# Mutating a nanobody against ZapA

The target is cell division protein ZapA from Sphingobacteriales bacterium UPWRP_1.

Target sequence: MPATTGKTELMEHGREKDIKIIIADRTYRIKVLPEDEERVNLAAKIIKHRMREMQDMYGAKDKYDYLAMAALTICVDLLEKQEQIEKDNQETGNKLTQLDEILADFISKQ

Starting nanobody, numbered sequentially along the chain: QVQLQESGGGLVQAGGSLRLSCAASGSISSSWGMGWYRQAPGKQREFVAISALFGENYAGSVKGRFTISRDNAKNTVYLQMNSLEPEDTAVYYCNVKGAGVNYWGQGTQVTVSA

Backbone model:
């Protein structure tokens, strides 16, 4: 089987790059594809901003506490947005069905 | 975008009580903080209290006298102010912050007479 499986080592390894991100005053080196670099940098910035917000609200805690608080608030926000998207999708579907029924009724009376 | 409307300010005698309310219009997250700052004439705006996901926090000068509470269903935060002192006289501002946003109300005047 001369499949391409495992034959793209150079392309995959040659495309990845090392970047540095800082979270809770610690530097991490991670490997990313170039197209993902901006997203990962933004994610690190969001974590930093959320940690700072927790510090502003609560003060007198250590960085582990702020990191845990940041993670929880990010997850709560994610779950709330996911729930709202699901609700909006259902409402849009209902409105499209309503419009379709109105149009069908109008056409039938021609 | 969030708009904040304070109410409940006014004139009260020392030792008295007031309850401030701040209603937020628009969508806010349960993970965001809602709270109060105040500014007396000629002074910098100072933190009073905040209610957020991990509980409440108070400035030392109001701890034990002021109580913050929050009704997430109504997007409303309240500040119960007891044992008021003339030093509590200020414009009280509602503040909502979190996830990179920071909203302020227009303020409500609280005046405590001796």

All structures and outcomes here come from comparing computed models, and none was measured.

## A52W + F54K

In the nanobody's CDR2 loop, Ala52 lay against the target's Tyr58, while Phe54 nestled among the target's Met54, Tyr58, Met69 and Leu72. With tryptophan and lysine in their places, the modelled interface deteriorated sharply.

No reliable binding arrangement emerged. Lysine probably suited the greasy patch poorly, and tryptophan may have been too large.

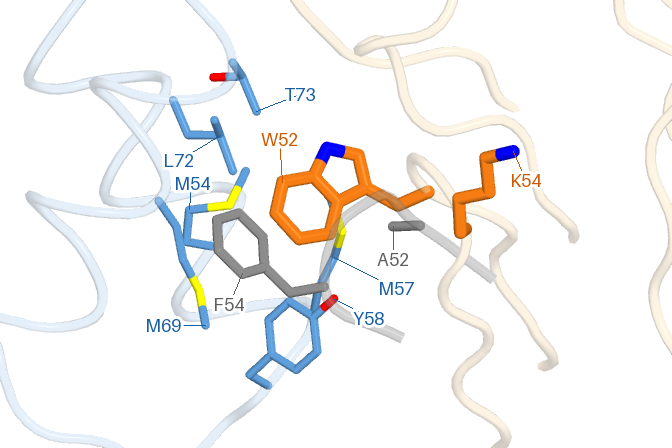
A52W + F54K near the target's Met54, Tyr58, Met69 and Leu72, with old side chains gray, new ones orange and target residues blue. Dashes in these pictures mark polar contacts in a single prediction; the text counts only contacts that most of the models share.

## I50L + L53W

Also in CDR2, Ile50 touched the target's Met57, and Leu53 touched the target's Leu72. The modelled interface deteriorated when they became leucine and tryptophan.

The model could not place this nanobody with confidence. Both mutations preserved hydrophobicity, so shape or size was the likelier problem.

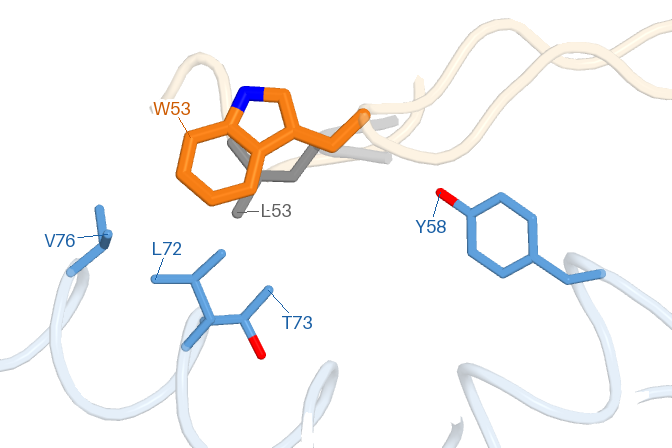
L53W beside the target's Tyr58, Leu72, Thr73 and Val76.

## L53M + G100L

This design replaced Leu53, next to the target's Leu72, along with Gly100 in CDR3, whose backbone hydrogen-bonded to the target's Glu53. The modelled interface improved, and the design became the template for further mutations.

The nanobody shifted, and its Ser30 lost hydrogen bonding to the target's Glu80. However, its Met53 now spanned the target's Leu72, Thr73 and Val76, and its Leu100 reached the target's Ile46. Broader hydrophobic contact probably helped, through either mutation or both.

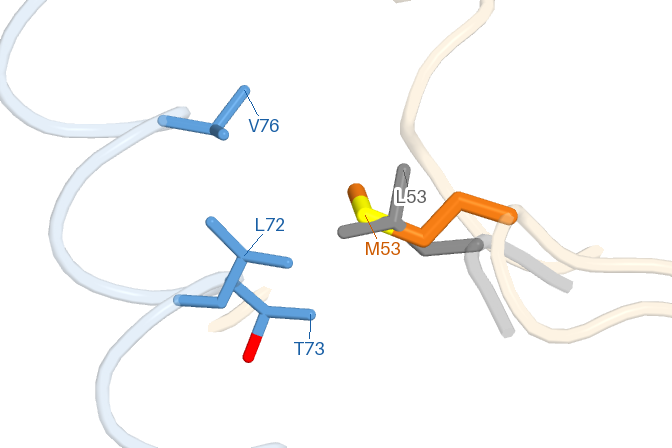
L53M against the target's Leu72, Thr73 and Val76.

## G55Y + A99N

The backbone of CDR2's Gly55 hydrogen-bonded to the target's Tyr58. In CDR3, Ala99 rested on the target's Ile74 and Asp77, bonding to the latter through its backbone. Swapping in tyrosine and asparagine made the modelled interface deteriorate severely.

With no dependable placement, there were no new contacts to explain the result or single out either mutation.

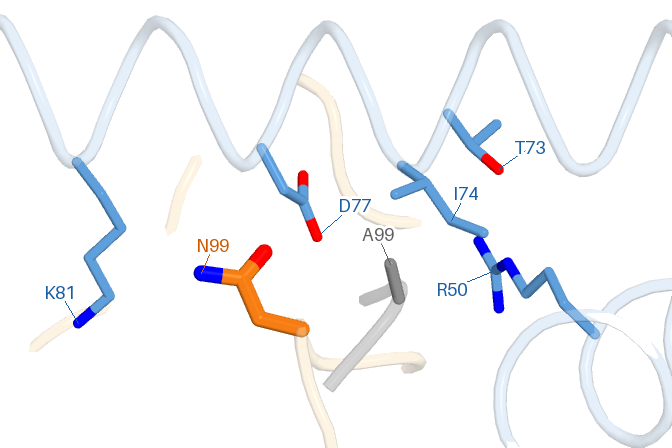
A99N overlaid on the template's pose, near the target's Arg50, Ile74 and Asp77.

## S31Y + G55L

Ser31 in CDR1 hydrogen-bonded to the target's Glu80, and the nanobody's Gly55 to the target's Tyr58. With both enlarged, the modelled interface deteriorated.

Tyr31 only grazed the target's Asp77, and Leu55 only brushed the target's Tyr58 and Thr73. The nanobody moved, pulling its Met53 off the target's Leu72. The added bulk apparently cost hydrogen bonds while providing little packing of its own.

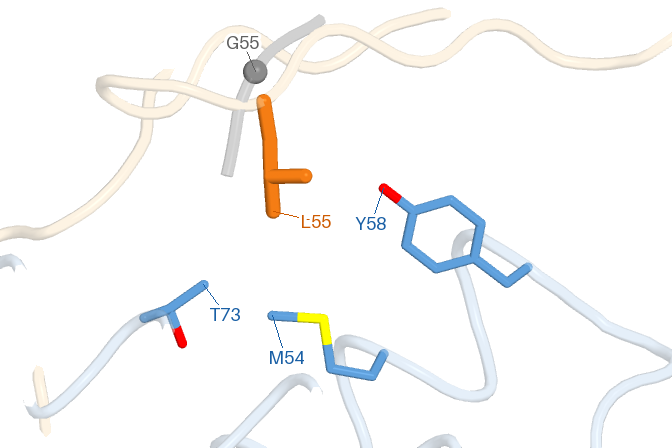
G55L near the target's Met54, Tyr58 and Thr73, with the template overlaid on the new pose.

## G55Y + E56T

Here tyrosine replaced the nanobody's Gly55, the backbone partner of the target's Tyr58, and threonine replaced neighboring Glu56, which had no consistent target contact. A large deterioration of the modelled interface followed.

The nanobody's position was again uncertain. Tyr55 was common to this design and the earlier G55Y pair, hinting that the loop as it stood could not accommodate the ring.

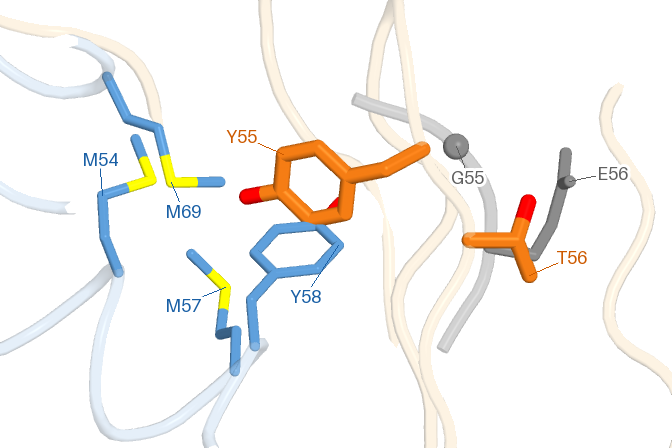
G55Y + E56T overlaid on the template's pose, near the target's Met54, Met57, Tyr58 and Met69.

## G55V + G98V

The nanobody's Gly55 and Gly98 made backbone hydrogen bonds to the target's Tyr58 and Arg50, respectively. Both became valine, and the modelled interface deteriorated badly.

No trustworthy complex was predicted. Glycine allows backbone angles that branched valine resists, so either loop may have been forced out of shape.

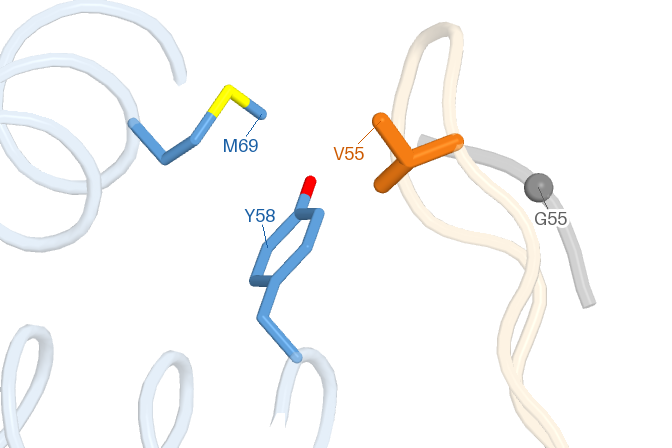
G55V beside the target's Tyr58 and Met69.

## A52I + L100G

The nanobody's Ala52, by now only skimming the target's Tyr58, became isoleucine. Its Leu100, which lay on the target's Ile46, returned to glycine. The modelled interface deteriorated greatly.

Ile52 packed against the target's Met57 and Tyr58, while Gly100 regained its bond to the target's Glu53 as the nanobody shifted. Losing the leucine anchor may have mattered, though crowding at position 52 could also have contributed.

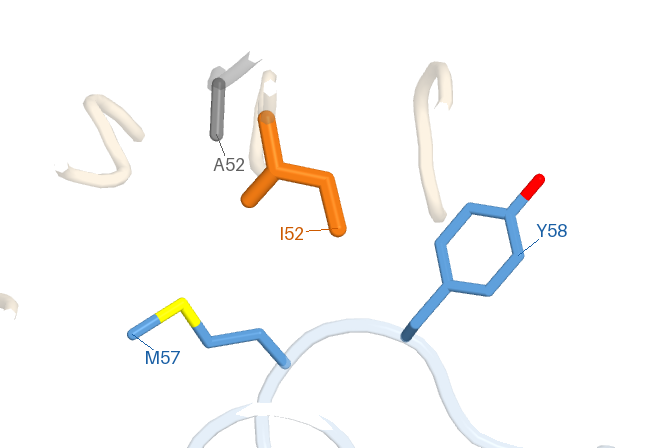
A52I against the target's Met57 and Tyr58.

## A99N + N102D

Both mutations fell in CDR3, where Ala99 contacted the target's Ile74 and Asp77, and Asn102 had no lasting partner. This pair improved the modelled interface and became the new template.

Asn99 touched the target's Ile46 and hydrogen-bonded to its Arg50 and Asp77, while Asp102 just reached the target's His49. The nanobody's Ser30 also recovered its bonding to the target's Glu80. An amide can both donate and accept hydrogen bonds, which plausibly suited these oppositely charged neighbors, but the added negative charge may also have helped.

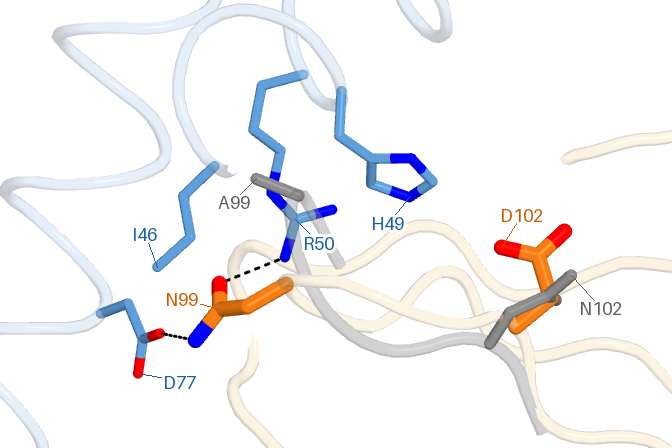
A99N + N102D near the target's Ile46, His49, Arg50 and Asp77, with the previous template overlaid on the new pose.

## I28V + S29K

In CDR1, Ile28 lightly touched the target's Lys81, while Ser29 sat against the target's Asp77 and hydrogen-bonded to its Glu80. Valine and lysine at these positions caused the modelled interface to deteriorate steeply.

Val28 made no regular contact. Lys29 still touched the target's Asp77 but lacked the bond to Glu80, and the nanobody's Trp32 left the target's Arg50. Lysine looks attractive beside acidic residues, yet serine's fit may have mattered more than charge.

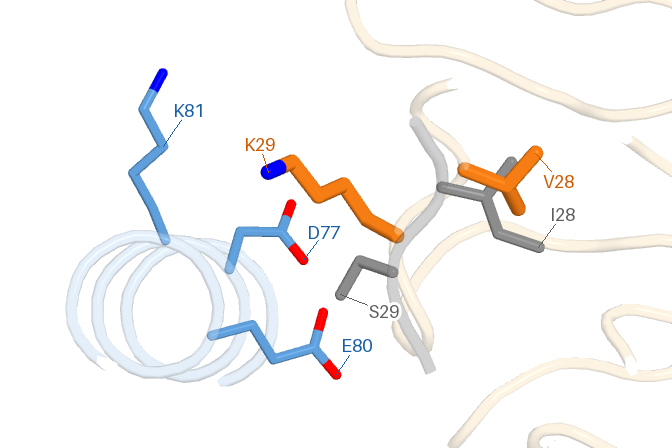
I28V + S29K near the target's Asp77, Glu80 and Lys81.

## S27Y + N99Y

Tyrosines replaced CDR1's Ser27, which grazed the target's Lys81, and CDR3's Asn99, which contacted the target's Ile46, Arg50 and Asp77. The modelled interface deteriorated by a wide margin.

Both rings reached the target's Lys81, with Tyr27 hydrogen-bonding to the target's Glu80 and Tyr99 to its Asp77. But position 99 gave up the target's Ile46 and Arg50, and the nanobody's Trp32 lost its packing on Arg50 and Asp77. The new contacts seem to have displaced more useful ones.

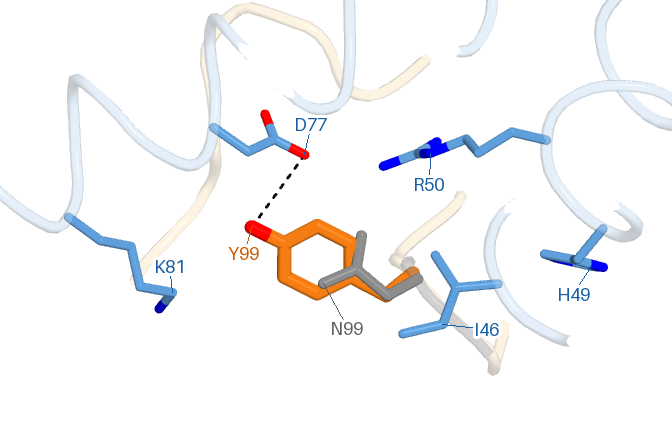
N99Y among the target's Ile46, Arg50, Asp77 and Lys81.

## S31N + G55T

The nanobody's Ser31 fitted against the target's Thr73 and Val76, hydrogen-bonding to the Thr73 backbone, and its Gly55 bonded to the target's Tyr58. With asparagine and threonine there, the modelled interface deteriorated heavily.

Asn31 bonded instead to the target's Asp77 and Glu80, while the nanobody's Ser29 and Ser30 lost bonds to Glu80. Thr55 merely packed on the target's Tyr58. Asparagine may have disrupted the serine network, though its effect cannot be separated from the threonine's.

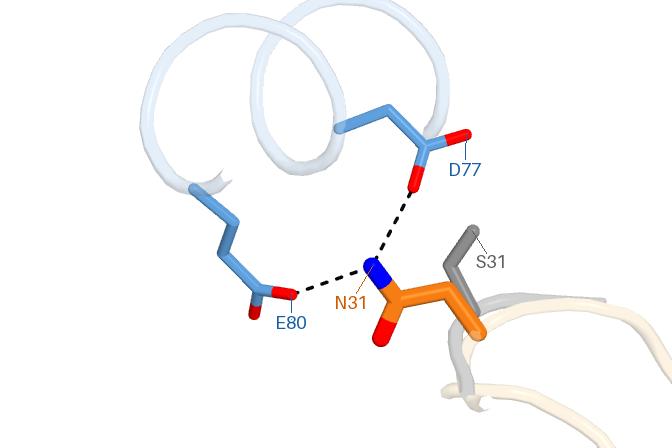
S31N beside the target's Asp77 and Glu80, with the template overlaid on the new pose.

## M53L + N99P

The nanobody's Met53, lying across the target's Leu72, Thr73 and Val76, reverted to leucine. Proline replaced its Asn99, which touched the target's Ile46 and bonded to Arg50 and Asp77. The modelled interface was essentially unchanged, and the template was kept.

Leu53 retained only the target's Leu72, and Pro99 only its Ile46. Unless opposing effects cancelled, neither methionine's reach nor asparagine's hydrogen bonds were essential, which argues against crediting them alone for the earlier gains.

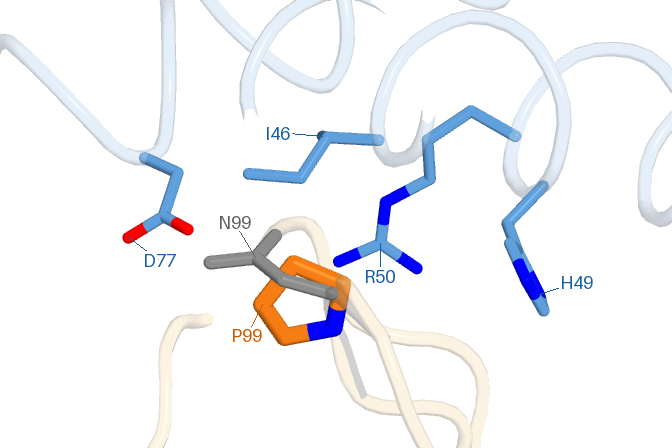
N99P near the target's Ile46, His49, Arg50 and Asp77.

## S31T + A52I

Threonine replaced the nanobody's Ser31, which contacted the target's Thr73 and Val76, and isoleucine replaced its Ala52, at the edge of the target's Tyr58. The result was a major deterioration of the modelled interface.

Thr31 kept the packing but lost the bond to the target's Thr73 backbone, and the nanobody's Ser29 and Ser30 lost bonds to the target's Glu80. Ile52 again met the target's Met57 and Tyr58. Both designs containing it fared poorly, suggesting that bulk here was unhelpful despite the extra contact.

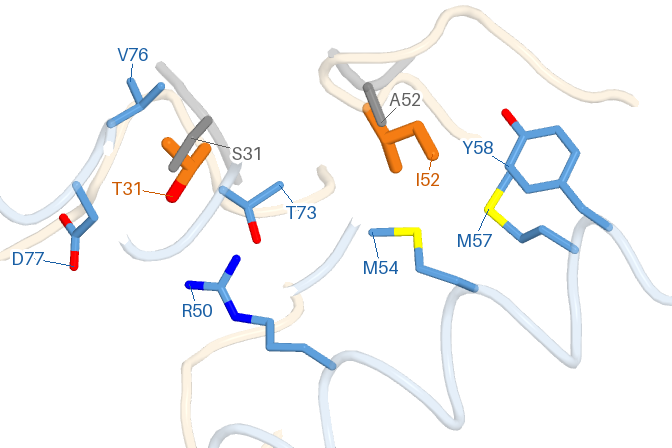
S31T + A52I near the target's Met57, Tyr58, Thr73, Val76 and Asp77.

## A52G + G55Y

Within CDR2, Ala52 had only marginal contact with the target's Tyr58, while Gly55 bonded to that residue through its backbone. Changing them to glycine and tyrosine improved the modelled interface, and this design took over as the template.

Gly52 made no persistent contact, but Tyr55 spread across the target's Glu53, Met54, Met57 and Tyr58 and hydrogen-bonded to Glu53. Tyrosine suits such a mixed surface, with a ring for the hydrophobic residues and a hydroxyl for the acid. Gly52 may have supplied room or flexibility missing from the earlier G55Y designs, although CDR3 had also changed since then.

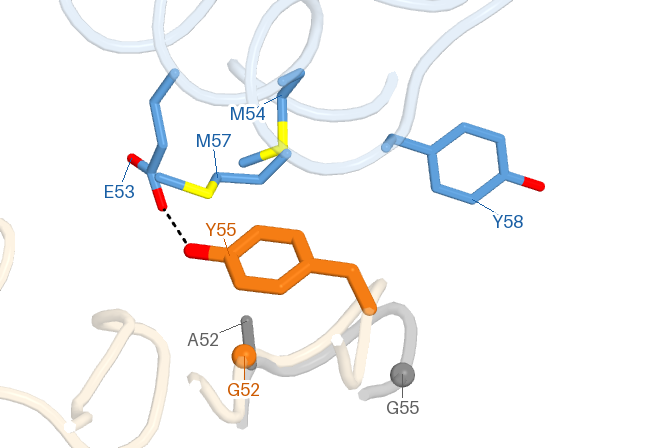
A52G + G55Y beside the target's Glu53, Met54, Met57 and Tyr58.

## I28L + S29Y

In CDR1, Ile28 now made a backbone hydrogen bond to the target's Lys81, and Ser29 still engaged the target's Asp77 and Glu80. The modelled interface deteriorated sharply with leucine and tyrosine in their places.

Leu28 lost steady contact, and Tyr29 lay on both acids without hydrogen-bonding to them. The nanobody's Ser31 also slipped off the target's Val76. As with lysine, a large residue at position 29 may have unsettled the loop.

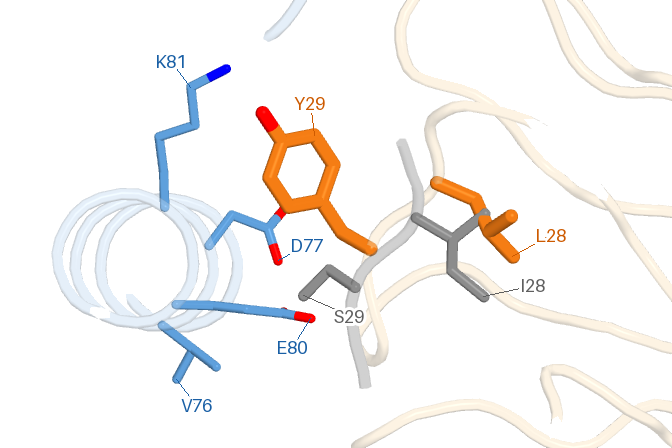
I28L + S29Y near the target's Val76, Asp77, Glu80 and Lys81.

## S29T + V101P

Threonine replaced CDR1's Ser29, which touched the target's Asp77 and bonded to its Glu80. Proline replaced CDR3's Val101, which brushed the target's His49. The modelled interface deteriorated substantially.

Thr29 bonded to the target's Asp77 instead, and Pro101 had no stable contact. The nanobody's Ile28 lost the target's Lys81, and its Trp32 lost the target's Arg50 and Asp77. Even an added methyl group may have disturbed CDR1, though proline could equally have distorted CDR3.

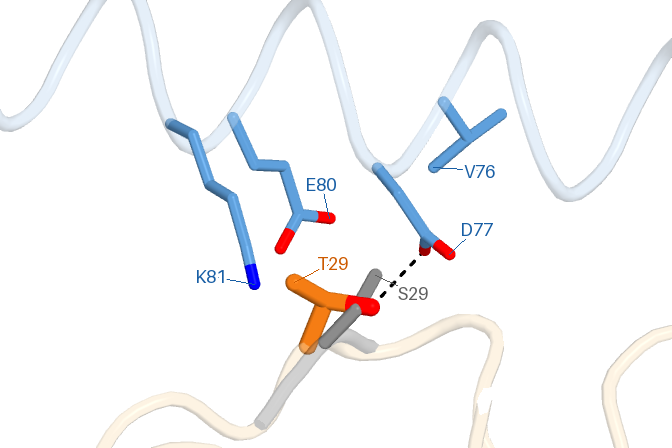
S29T beside the target's Val76, Asp77, Glu80 and Lys81.

## The best design

The best design carried A52G + L53M + G55Y + A99N + G100L + N102D. Its modelled interface was greatly improved over the start, although the prediction was only moderately confident.

Final sequence: QVQLQESGGGLVQAGGSLRLSCAASGSISSSWGMGWYRQAPGKQREFVAISGMFYENYAGSVKGRFTISRDNAKNTVYLQMNSLEPEDTAVYYCNVKGNLVDYWGQGTQVTVSA

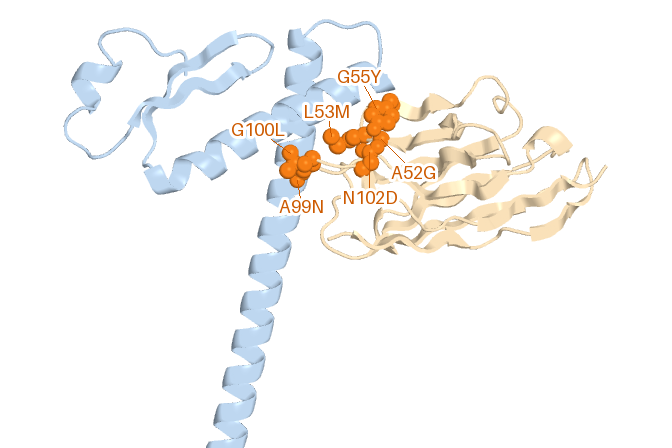
The whole final complex, with the target pale blue, the nanobody pale orange and side chains that differ from the start as orange spheres.

## What ZapA wants from a binder

The predictions favor hydrophobic and aromatic side chains in CDR2. The nanobody's Phe54 covered the target's Met54, Tyr58, Met69 and Leu72, with Ile50 on the target's Met57 and methionine or leucine at position 53 on the target's Leu72. Tyrosine at position 55 joined this patch to the target's Glu53, but succeeded only alongside the nanobody's Gly52.

In CDR1, they favor small serines at positions 29 to 31, facing the target's Thr73, Val76, Asp77 and Glu80. Beside them, the nanobody's Ile28 bonded to the target's Lys81 and its Trp32 lay on the target's Arg50 and Asp77.

In CDR3, they favor Leu100 against the target's Leu42, Lys45 and Ile46, with a compact asparagine or proline at position 99. The backbone of the nanobody's residues 97 to 99 bonded to the target's His49 and Arg50.

The predictions discourage bulk at nanobody position 52, lysine at 54, tyrosine at 99, and larger replacements for Ser29, Ser31 or Gly98. Since every design changed two residues, these remain inferences, but new contacts repeatedly failed to help when the CDR1 network was disturbed.